Q: The target is the small ribosomal subunit protein bS6 from Chloroflexota, and the binder is an antibody Fv with a heavy and a light chain, each numbered sequentially along its own sequence. How does the starting design sit?

Target: MKNYELVFIVHPDLDENAFKDLVEKVKGWIVEAGGQVTKIDLWGKRRLAYLIRKQREGQYVLMHASMPSSACGVLERNLRFQEPVLRFLLTQQ
Starting design: VH: EVKLVESGGGLGQPGGSLRLSCATSGFTFSDYDMNWARQPPGKALEWLGFILKKSKGYTTEYSASVKGRFTISRDNSQGILYLQMNTLRAEDSATYYCARETKSGMDYWGQGTSVTVSS VL: DVLMTQTPLSLPVSLGDQASISCRFSQSSLYNNLELGLEWYLQKSGQSPKLLIYKASNRASGVPDRFSGSGSGTDFTLKISRVEAEDLGVYYCFQDYVAPDTFGGGTKLEIK

A model of the two together, with the target as the first chain:
Amino acid sequence: MKNYELVFIVHPDLDENAFKDLVEKVKGWIVEAGGQVTKIDLWGKRRLAYLIRKQREGQYVLMHASMPSSACGVLERNLRFQEPVLRFLLTQQ
Amino acid sequence: EVKLVESGGGLGQPGGSLRLSCATSGFTFSDYDMNWARQPPGKALEWLGFILKKSKGYTTEYSASVKGRFTISRDNSQGILYLQMNTLRAEDSATYYCARETKSGMDYWGQGTSVTVSS
Amino acid sequence: DVLMTQTPLSLPVSLGDQASISCRFSQSSLYNNLELGLEWYLQKSGQSPKLLIYKASNRASGVPDRFSGSGSGTDFTLKISRVEAEDLGVYYCFQDYVAPDTFGGGTKLEIK
Repeated sequence: MKNYELVFIVHPDLDENAFKDLVEKVKGWIVEAGGQVTKIDLWGKRRLAYLIRKQREGQYVLMHASMPSSACGVLERNLRFQEPVLRFLLTQQ
Repeated sequence: EVKLVESGGGLGQPGGSLRLSCATSGFTFSDYDMNWARQPPGKALEWLGFILKKSKGYTTEYSASVKGRFTISRDNSQGILYLQMNTLRAEDSATYYCARETKSGMDYWGQGTSVTVSS
Repeated sequence: DVLMTQTPLSLPVSLGDQASISCRFSQSSLYNNLELGLEWYLQKSGQSPKLLIYKASNRASGVPDRFSGSGSGTDFTLKISRVEAEDLGVYYCFQDYVAPDTFGGGTKLEIK
């Protein structure tokens, strides 16, 4: 079990219910991989340094998670499949 | 029915300026992102830049080759896209195209207008 | 900037052949779903470019089903199942997922 920080950026036009569902889905993947989410920060819409899919802003989500290092690949693969996710970064703390 | 027509091409001088226009019809111009691209004779297509639609605040982006020298603008009331070309160089000699963009890509292109920058 | 490499530069064929054109991205590490912005264009001699494929695999309106796009990650392919005379010209891949947008270098499909 190791500590990770996940930052992901969600399309700014995703409605509030779909956004909440996506956040819960990401939590679920961490739990399914044998981890737990220890903190969630919703930073709201923020300006991007450059355009991604022609969006100048995105909704930022920060998660702190404790999980086995073997879960990182699965989590990243699942995030890649999510069309509303513009970008993500998973770092070991 | 959708139609794009470029104009304003011709002979330019190094260091000089030209302004290209792209007249549009058959669609609600303000609802579409618009692009400029060019093609030097016998060479590959080069994307130059875009100007986004009204709902995206008309954000512009440019290729490195023209950034700082060219400016894209639009007149939504007349349905005209513009390319202001400053500080012209010989390598700017090309056919210039405008294109309408949808989520499905650049689905309509103009016929092109030729620009020649002689030394 | 995203650099895209097309191969081959020239593709000589006989009519009726299958043709395959490759497009490879130089970077993939920070951007997911590059296929969502991957497009293919055909430019016939003396004409403007014409959209063939968008989102890597979707045919644009009016494009014959002998054209197909595939791929993911950094490697993408356009296939023509049976080349016809009207298919001759230069093919470009294009990405608009991350600005600035970029074209590939082109592949000329020609009769051998």

A: What we call a binding effect here is a calculated prediction, and the structures are computed too; nothing is measured. In the model, the heavy chain gathers around target K54: D33 and E101 form salt bridges with it, while F50 and L52 lie against it. F50, T59 and E61 also contact target L51, and T59 hydrogen-bonds to target R56. The light chain covers the neighboring surface. Y31 and V98 contact target Y50, N32 touches F88, the N33 side chain hydrogen-bonds to the backbone of R80, and L36 rests against E83. Y97 covers I52 and R53 and pairs with R53 backbone to backbone. This design is the first reference.

Q: Take a mutant with two substitutions, heavy F50E in CDR-H2 and light L36N in CDR-L1. How does it fare?

A: It is disfavored by the calculation, so the reference stays. Heavy F50 lies against target L51 and K54, and light L36 against target E83. The mutant has no reliably modelled placement, so its new contacts are unknown. One inference is that both substitutions give up greasy surface for polar groups, even though a glutamate might have suited K54. The two changes can't be separated.

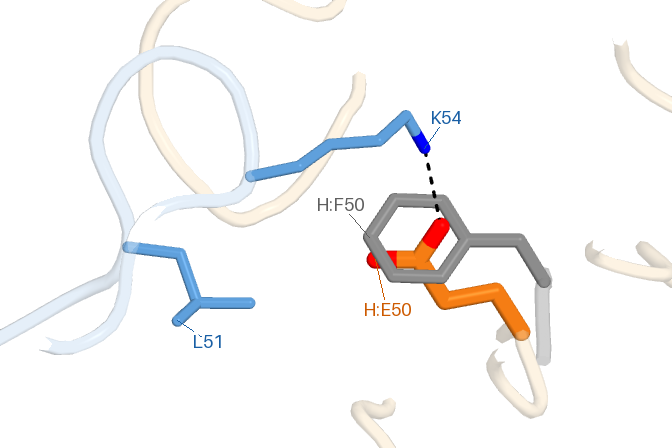
Heavy F50E, with the old side chain in gray, the new one in orange and target residues L51 and K54 in blue. Here and below, any dashes link polar atoms that lie close in one sampled model; the text follows the consensus of the predictions, so the two can differ.

Q: Next, heavy T59D in CDR-H2 together with light Y97V in CDR-L3?

A: The calculation neither favors nor disfavors this pair, and the reference is kept. T59 touches target L51 and hydrogen-bonds to R56; Y97 covers I52 and R53 and shares a backbone pairing with R53. Again the mutant's placement is too uncertain to show what replaces these contacts. A gain at one position could be hiding a loss at the other, so neither substitution can be called harmless by itself.

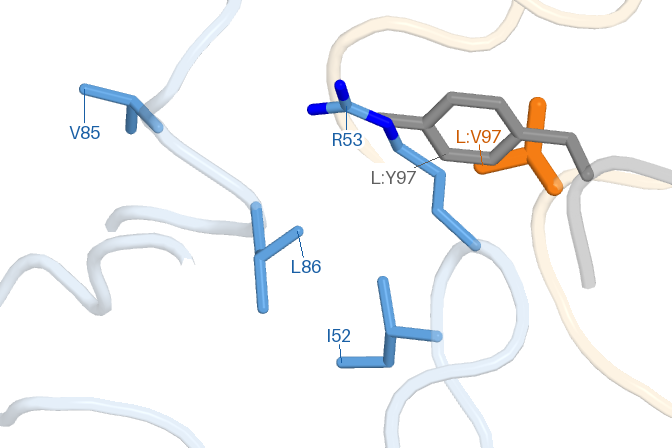
Light Y97V, shown with target residues I52, R53, V85 and L86.

Q: What about light N32G, in CDR-L1?

A: This substitution is strongly favored by the calculation, and the mutant becomes the reference. N32 had rested against target F88; G32 instead pairs with L86, backbone to backbone. Nearby, L30 gains a backbone pairing with F88, Y31 reaches R87, and the Y97 side chain hydrogen-bonds to the backbone of V85. Heavy T59 loses its bond to R56, and N33 its side-chain bond to R80. The likely reason is size: with no side chain, glycine may let the loop lie closer to the target strand.

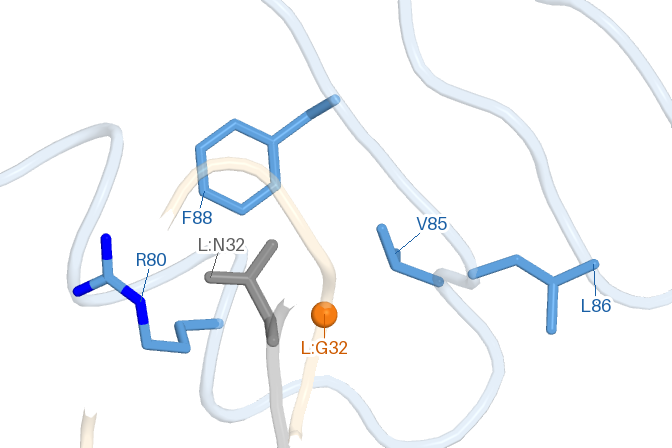
Light N32G, shown with target residues R80, V85, L86 and F88.

Q: On that new reference, heavy L52W in CDR-H2?

A: The calculation strongly disfavors it, and the reference is unchanged. L52 sits against target K54, in the cluster formed by the heavy chain. The mutant's placement isn't reliable, so the new contacts can't be read. Tryptophan is much bulkier than leucine, and a plausible inference is that it doesn't fit the space there.

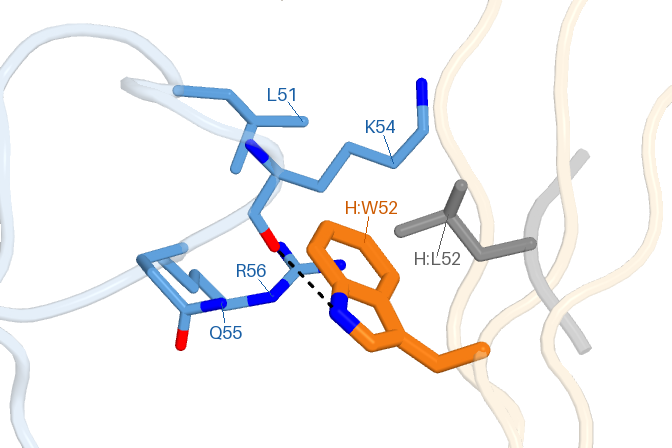
Heavy L52W, shown with target residues L51, K54, Q55 and R56.

Q: Now two light-chain substitutions at once, E35G in CDR-L1 and D101E in CDR-L3?

A: Together they are favored by the calculation, and the mutant is carried forward as the reference. The contacts explain little. Neither E35 nor D101 holds a steady contact with the target beforehand, and G35 has none afterwards. E101 only grazes target K54, an attraction of opposite charges at best. Which substitution helps, or whether both do, is unresolved.

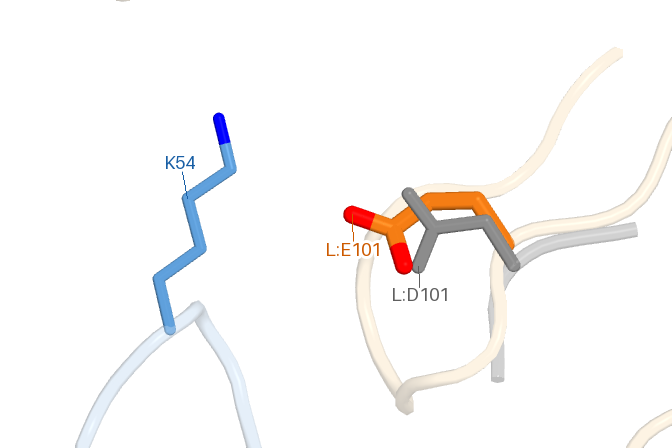
Light D101E, shown with target residue K54.

Q: Light A99P, also in CDR-L3?

A: It is strongly disfavored by the calculation, so the reference holds. A99 touches target L51 and pairs with it backbone to backbone. P99 still touches L51 but loses the pairing, which fits proline's restricted backbone. The damage spreads: Y31 lets go of target Y50, and L30 loses its pairing with F88. New contacts from N33 to R80 and from L36 to R53 don't make up for this in the prediction.

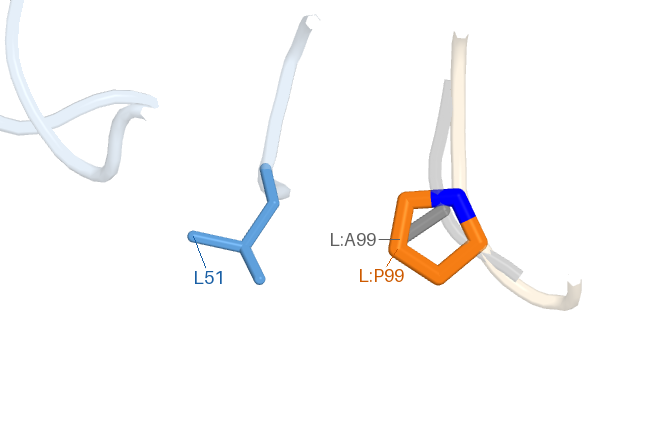
Light A99P, shown with target residue L51.

Q: Light Y31M in CDR-L1 with light Y97F in CDR-L3?

A: The calculation comes down strongly against this mutant, and the reference remains. Y31 hydrogen-bonds to target Y50 and lies against Y50 and R87; M31 touches F88 instead. F97 keeps its contacts with I52 and R53, but not the side-chain hydrogen bonds that Y97 makes to the backbone of V85 and L86. The whole pose shifts, and L30 and G32 lose their backbone pairings with the target. Both substitutions remove a hydroxyl group, a plausible shared cost, but the blame can't be divided.

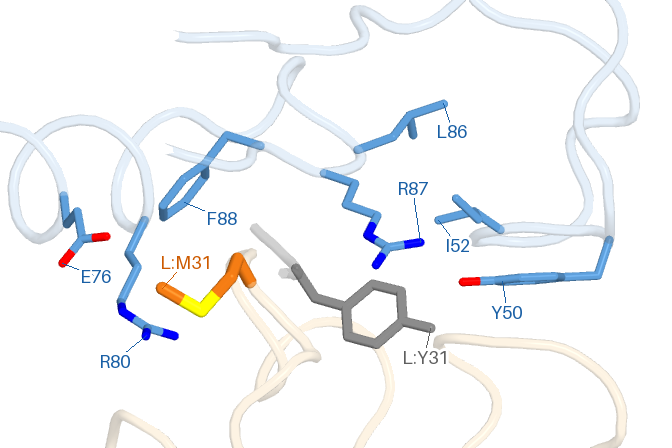
Light Y31M, shown with target residues Y50, I52, E76, R80, L86, R87 and F88.

Q: Light S29G, at the edge of the same CDR-L1 stretch?

A: The calculation is indifferent, and the reference is kept. S29 makes only glancing contact with target R80 and F88, and G29 does the same. The side chain probably contributes little here.

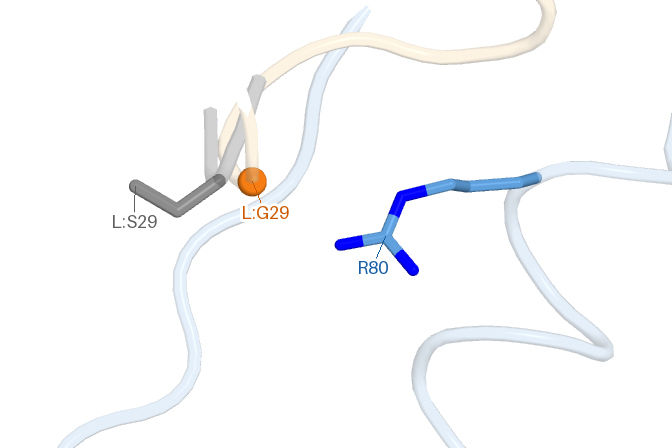
Light S29G, shown with target residue R80.

Q: Back to CDR-L3, with a large ring this time: light A99F?

A: No real preference appears in the calculation, so the reference stands. F99 keeps both the contact and the backbone pairing with target L51. S29 gains hydrogen bonds to R80, while heavy F50 loses its contact with L51. With the backbone pairing intact, added size seems to be tolerated here but not rewarded.

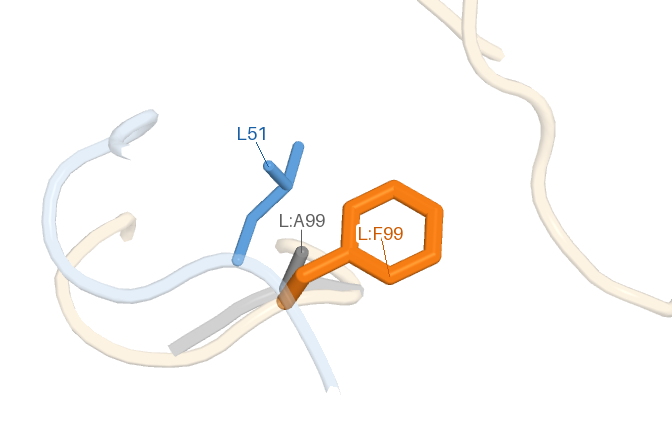
Light A99F, shown with target residue L51.

Q: Light L30I, a swap of one greasy residue for another in CDR-L1?

A: It is favored by the calculation, and this mutant becomes the reference. I30 keeps the contact with target R87 and the backbone pairing with F88, but gives up L89. The S29 backbone now hydrogen-bonds to R80, while A99 keeps only its backbone pairing with L51. These contacts roughly balance, so they don't really explain the gain. Isoleucine's branching close to the backbone may suit this extended pairing, though that is only an inference.

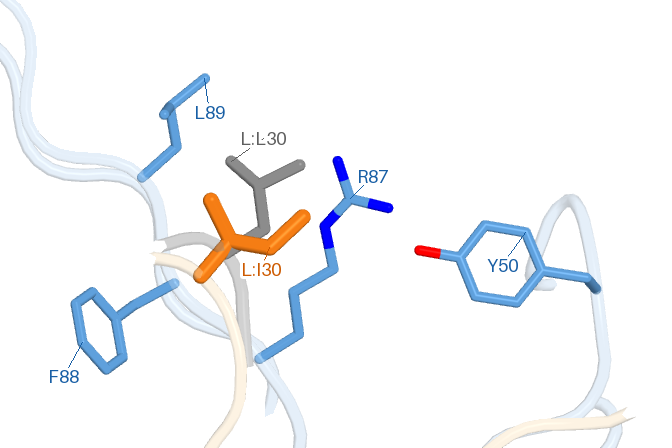
Light L30I, shown with target residues Y50, R87, F88 and L89.

Q: Light Y31I, taken alone?

A: The calculation strongly disfavors it, and the reference stays. Y31's hydrogen bond to target Y50 and its contacts with Y50 and R87 all vanish. I31 touches and pairs with F88 instead, displacing I30 from that pairing and from R87. An aliphatic side chain offers neither the ring nor the hydroxyl of tyrosine, which probably matters beside Y50.

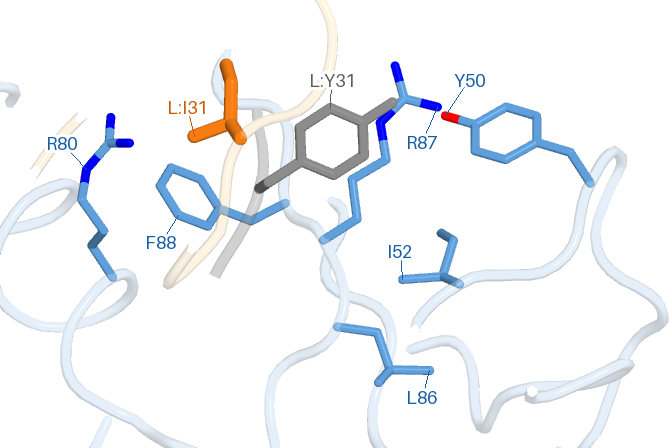
Light Y31I, shown with target residues Y50, I52, R80, L86, R87 and F88.

Q: Light E101V, which removes a charge that came in with an earlier pair?

A: The calculation sees no meaningful difference, and the reference is kept. E101 only grazes target K54, and V101 has no steady contact. Light D96 now forms a salt bridge with K54, which may offset the lost charge.

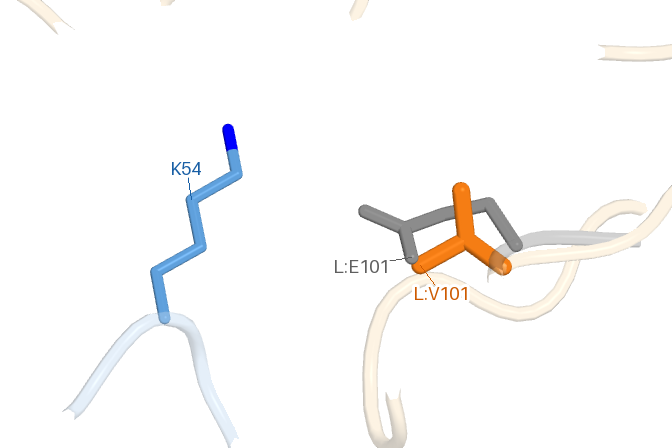
Light E101V, shown with target residue K54.

Q: Light Y97G, alone in CDR-L3?

A: This one is strongly disfavored by the calculation, leaving the reference in place. G97 retains the backbone pairing with target R53, but the contacts with I52 and R53 go, as do the side-chain hydrogen bonds to the backbone of V85 and L86. Small gains by Y31 on I52 and A99 on L51 don't compensate. The inference is that, in this reference, the tyrosine side chain matters as well as the backbone.

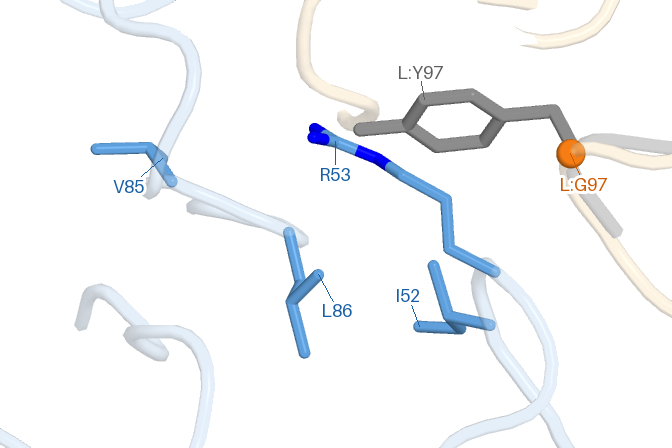
Light Y97G, shown with target residues I52, R53, V85 and L86.

Q: And glycine at the other tyrosine, light Y31G?

A: It is disfavored by the calculation, though less severely than Y31I, and the reference remains. G31 pairs with target F88 through its backbone but loses everything Y31 does at Y50 and R87. I30 and G32 lose their own backbone pairings, with F88 and L86. Losing the aromatic side chain is the likely cost.

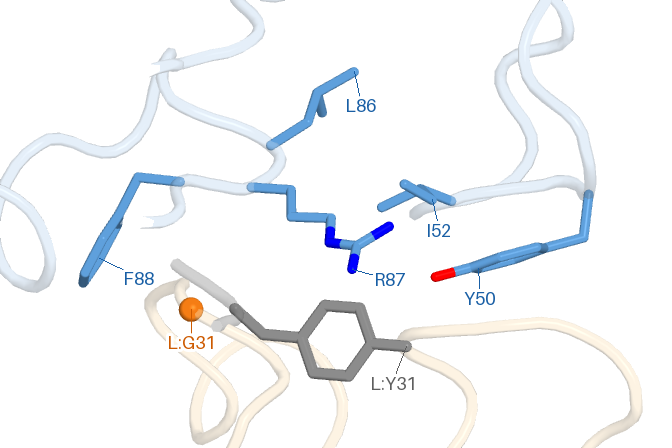
Light Y31G, shown with target residues Y50, I52, L86, R87 and F88.

Q: Light I30L, which restores the earlier leucine, with light Y97F?

A: The calculation strongly disfavors the pair, so the reference is retained. L30 regains target L89 and keeps R87 and the F88 pairing. F97 still covers I52 and R53 but loses the hydrogen bonds to the backbone of V85 and L86, and S29 loses its bond to R80. Phenylalanine's missing hydroxyl is a reasonable suspect, but the leucine may share the cost.

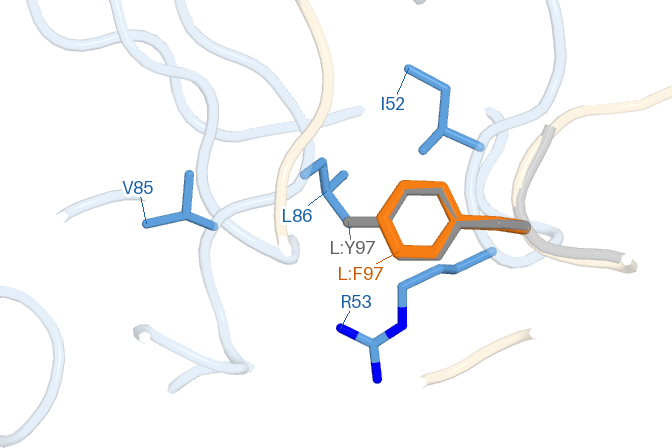
Light Y97F, shown with target residues I52, R53, V85 and L86.

Q: On the heavy chain, D33E in CDR-H1?

A: It is neither favored nor disfavored by the calculation, and the reference is unchanged. D33 and E33 both form a salt bridge with target K54. Keeping the negative charge seems to matter more than its exact reach.

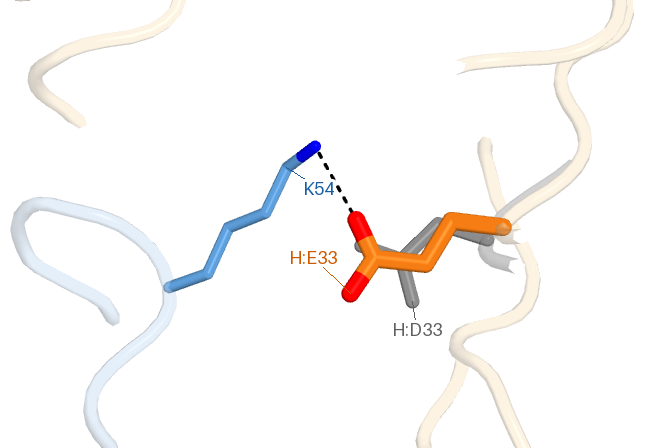
Heavy D33E, shown with target residue K54.

Q: Light Y31F and light Y97S together?

A: The verdict of the calculation is strongly unfavorable, and the reference holds. F31 still lies against target Y50 and R87, and adds I52, but loses the hydrogen bond to Y50. S97 keeps only the backbone pairing with R53. Serine is too small to replace tyrosine's broad surface, a likely part of the loss, though the pair doesn't isolate it.

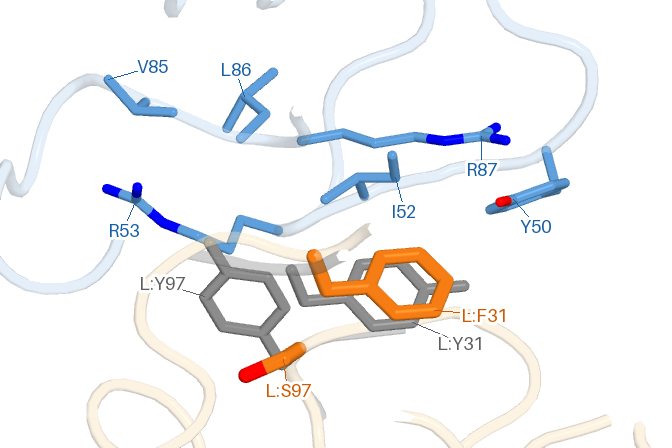
Light Y31F and Y97S, shown with target residues Y50, I52, R53, V85, L86 and R87.

Q: Light L36R in CDR-L1, facing an acidic target residue?

A: Despite the apparent match of charges, it is strongly disfavored by the calculation, and the reference stays. R36 keeps L36's contact with target E83 and adds a salt bridge to it, while Y31 gains contact with I52. The contacts don't explain the loss.

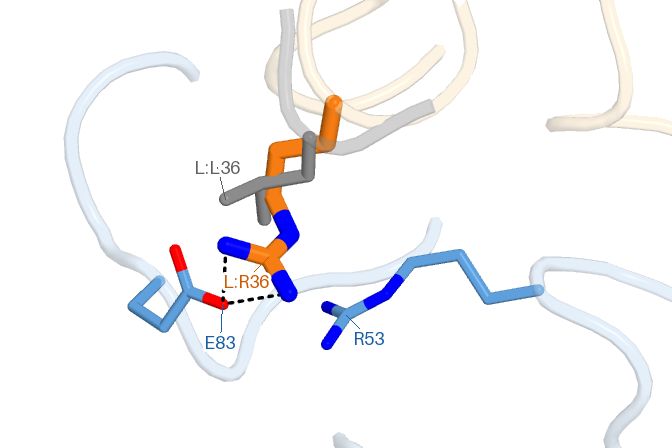
Light L36R, shown with target residues R53 and E83.

Q: Which design stands as the overall best, and what does this target want from a binder?

A: The best is the reference carrying light N32G, E35G, D101E and L30I, strongly favored over the start by the calculation.

Best design: VH: EVKLVESGGGLGQPGGSLRLSCATSGFTFSDYDMNWARQPPGKALEWLGFILKKSKGYTTEYSASVKGRFTISRDNSQGILYLQMNTLRAEDSATYYCARETKSGMDYWGQGTSVTVSS VL: DVLMTQTPLSLPVSLGDQASISCRFSQSSIYGNLGLGLEWYLQKSGQSPKLLIYKASNRASGVPDRFSGSGSGTDFTLKISRVEAEDLGVYYCFQDYVAPETFGGGTKLEIK

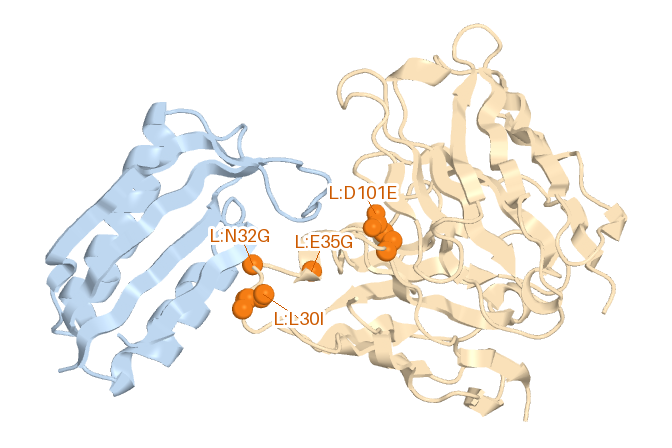
The whole complex, with the target in pale blue, the binder in pale orange and the side chains that differ from the start as orange spheres.

Around target K54, the predictions favor acidic heavy-chain residues beside greasy ones. Either acid serves at heavy 33. Leucine is preferred to tryptophan at heavy 52, and the glutamate tried at heavy 50 fared poorly, though only alongside light L36N.

Along target residues 85 to 88, they favor a light CDR-L1 that pairs through its backbone: glycine at 32, and isoleucine rather than leucine at 30. Light 31 wants tyrosine, against Y50 and R87; isoleucine and glycine both fail there alone, while methionine and phenylalanine were tried only in losing pairs.

Tyrosine is also the safest choice at light 97, where it covers I52 and R53 and bonds to the strand's backbone. Glycine alone is costly, and phenylalanine and serine appear only in losing pairs. Valine was neutral, but only beside heavy T59D in the starting design.

Light 99 tolerates alanine or phenylalanine, but proline should be avoided. At light 36, leucine is the better choice: arginine is costly even with its salt bridge to E83. Light 29 and 101 are forgiving, and the separate effects of E35G and D101E remain open.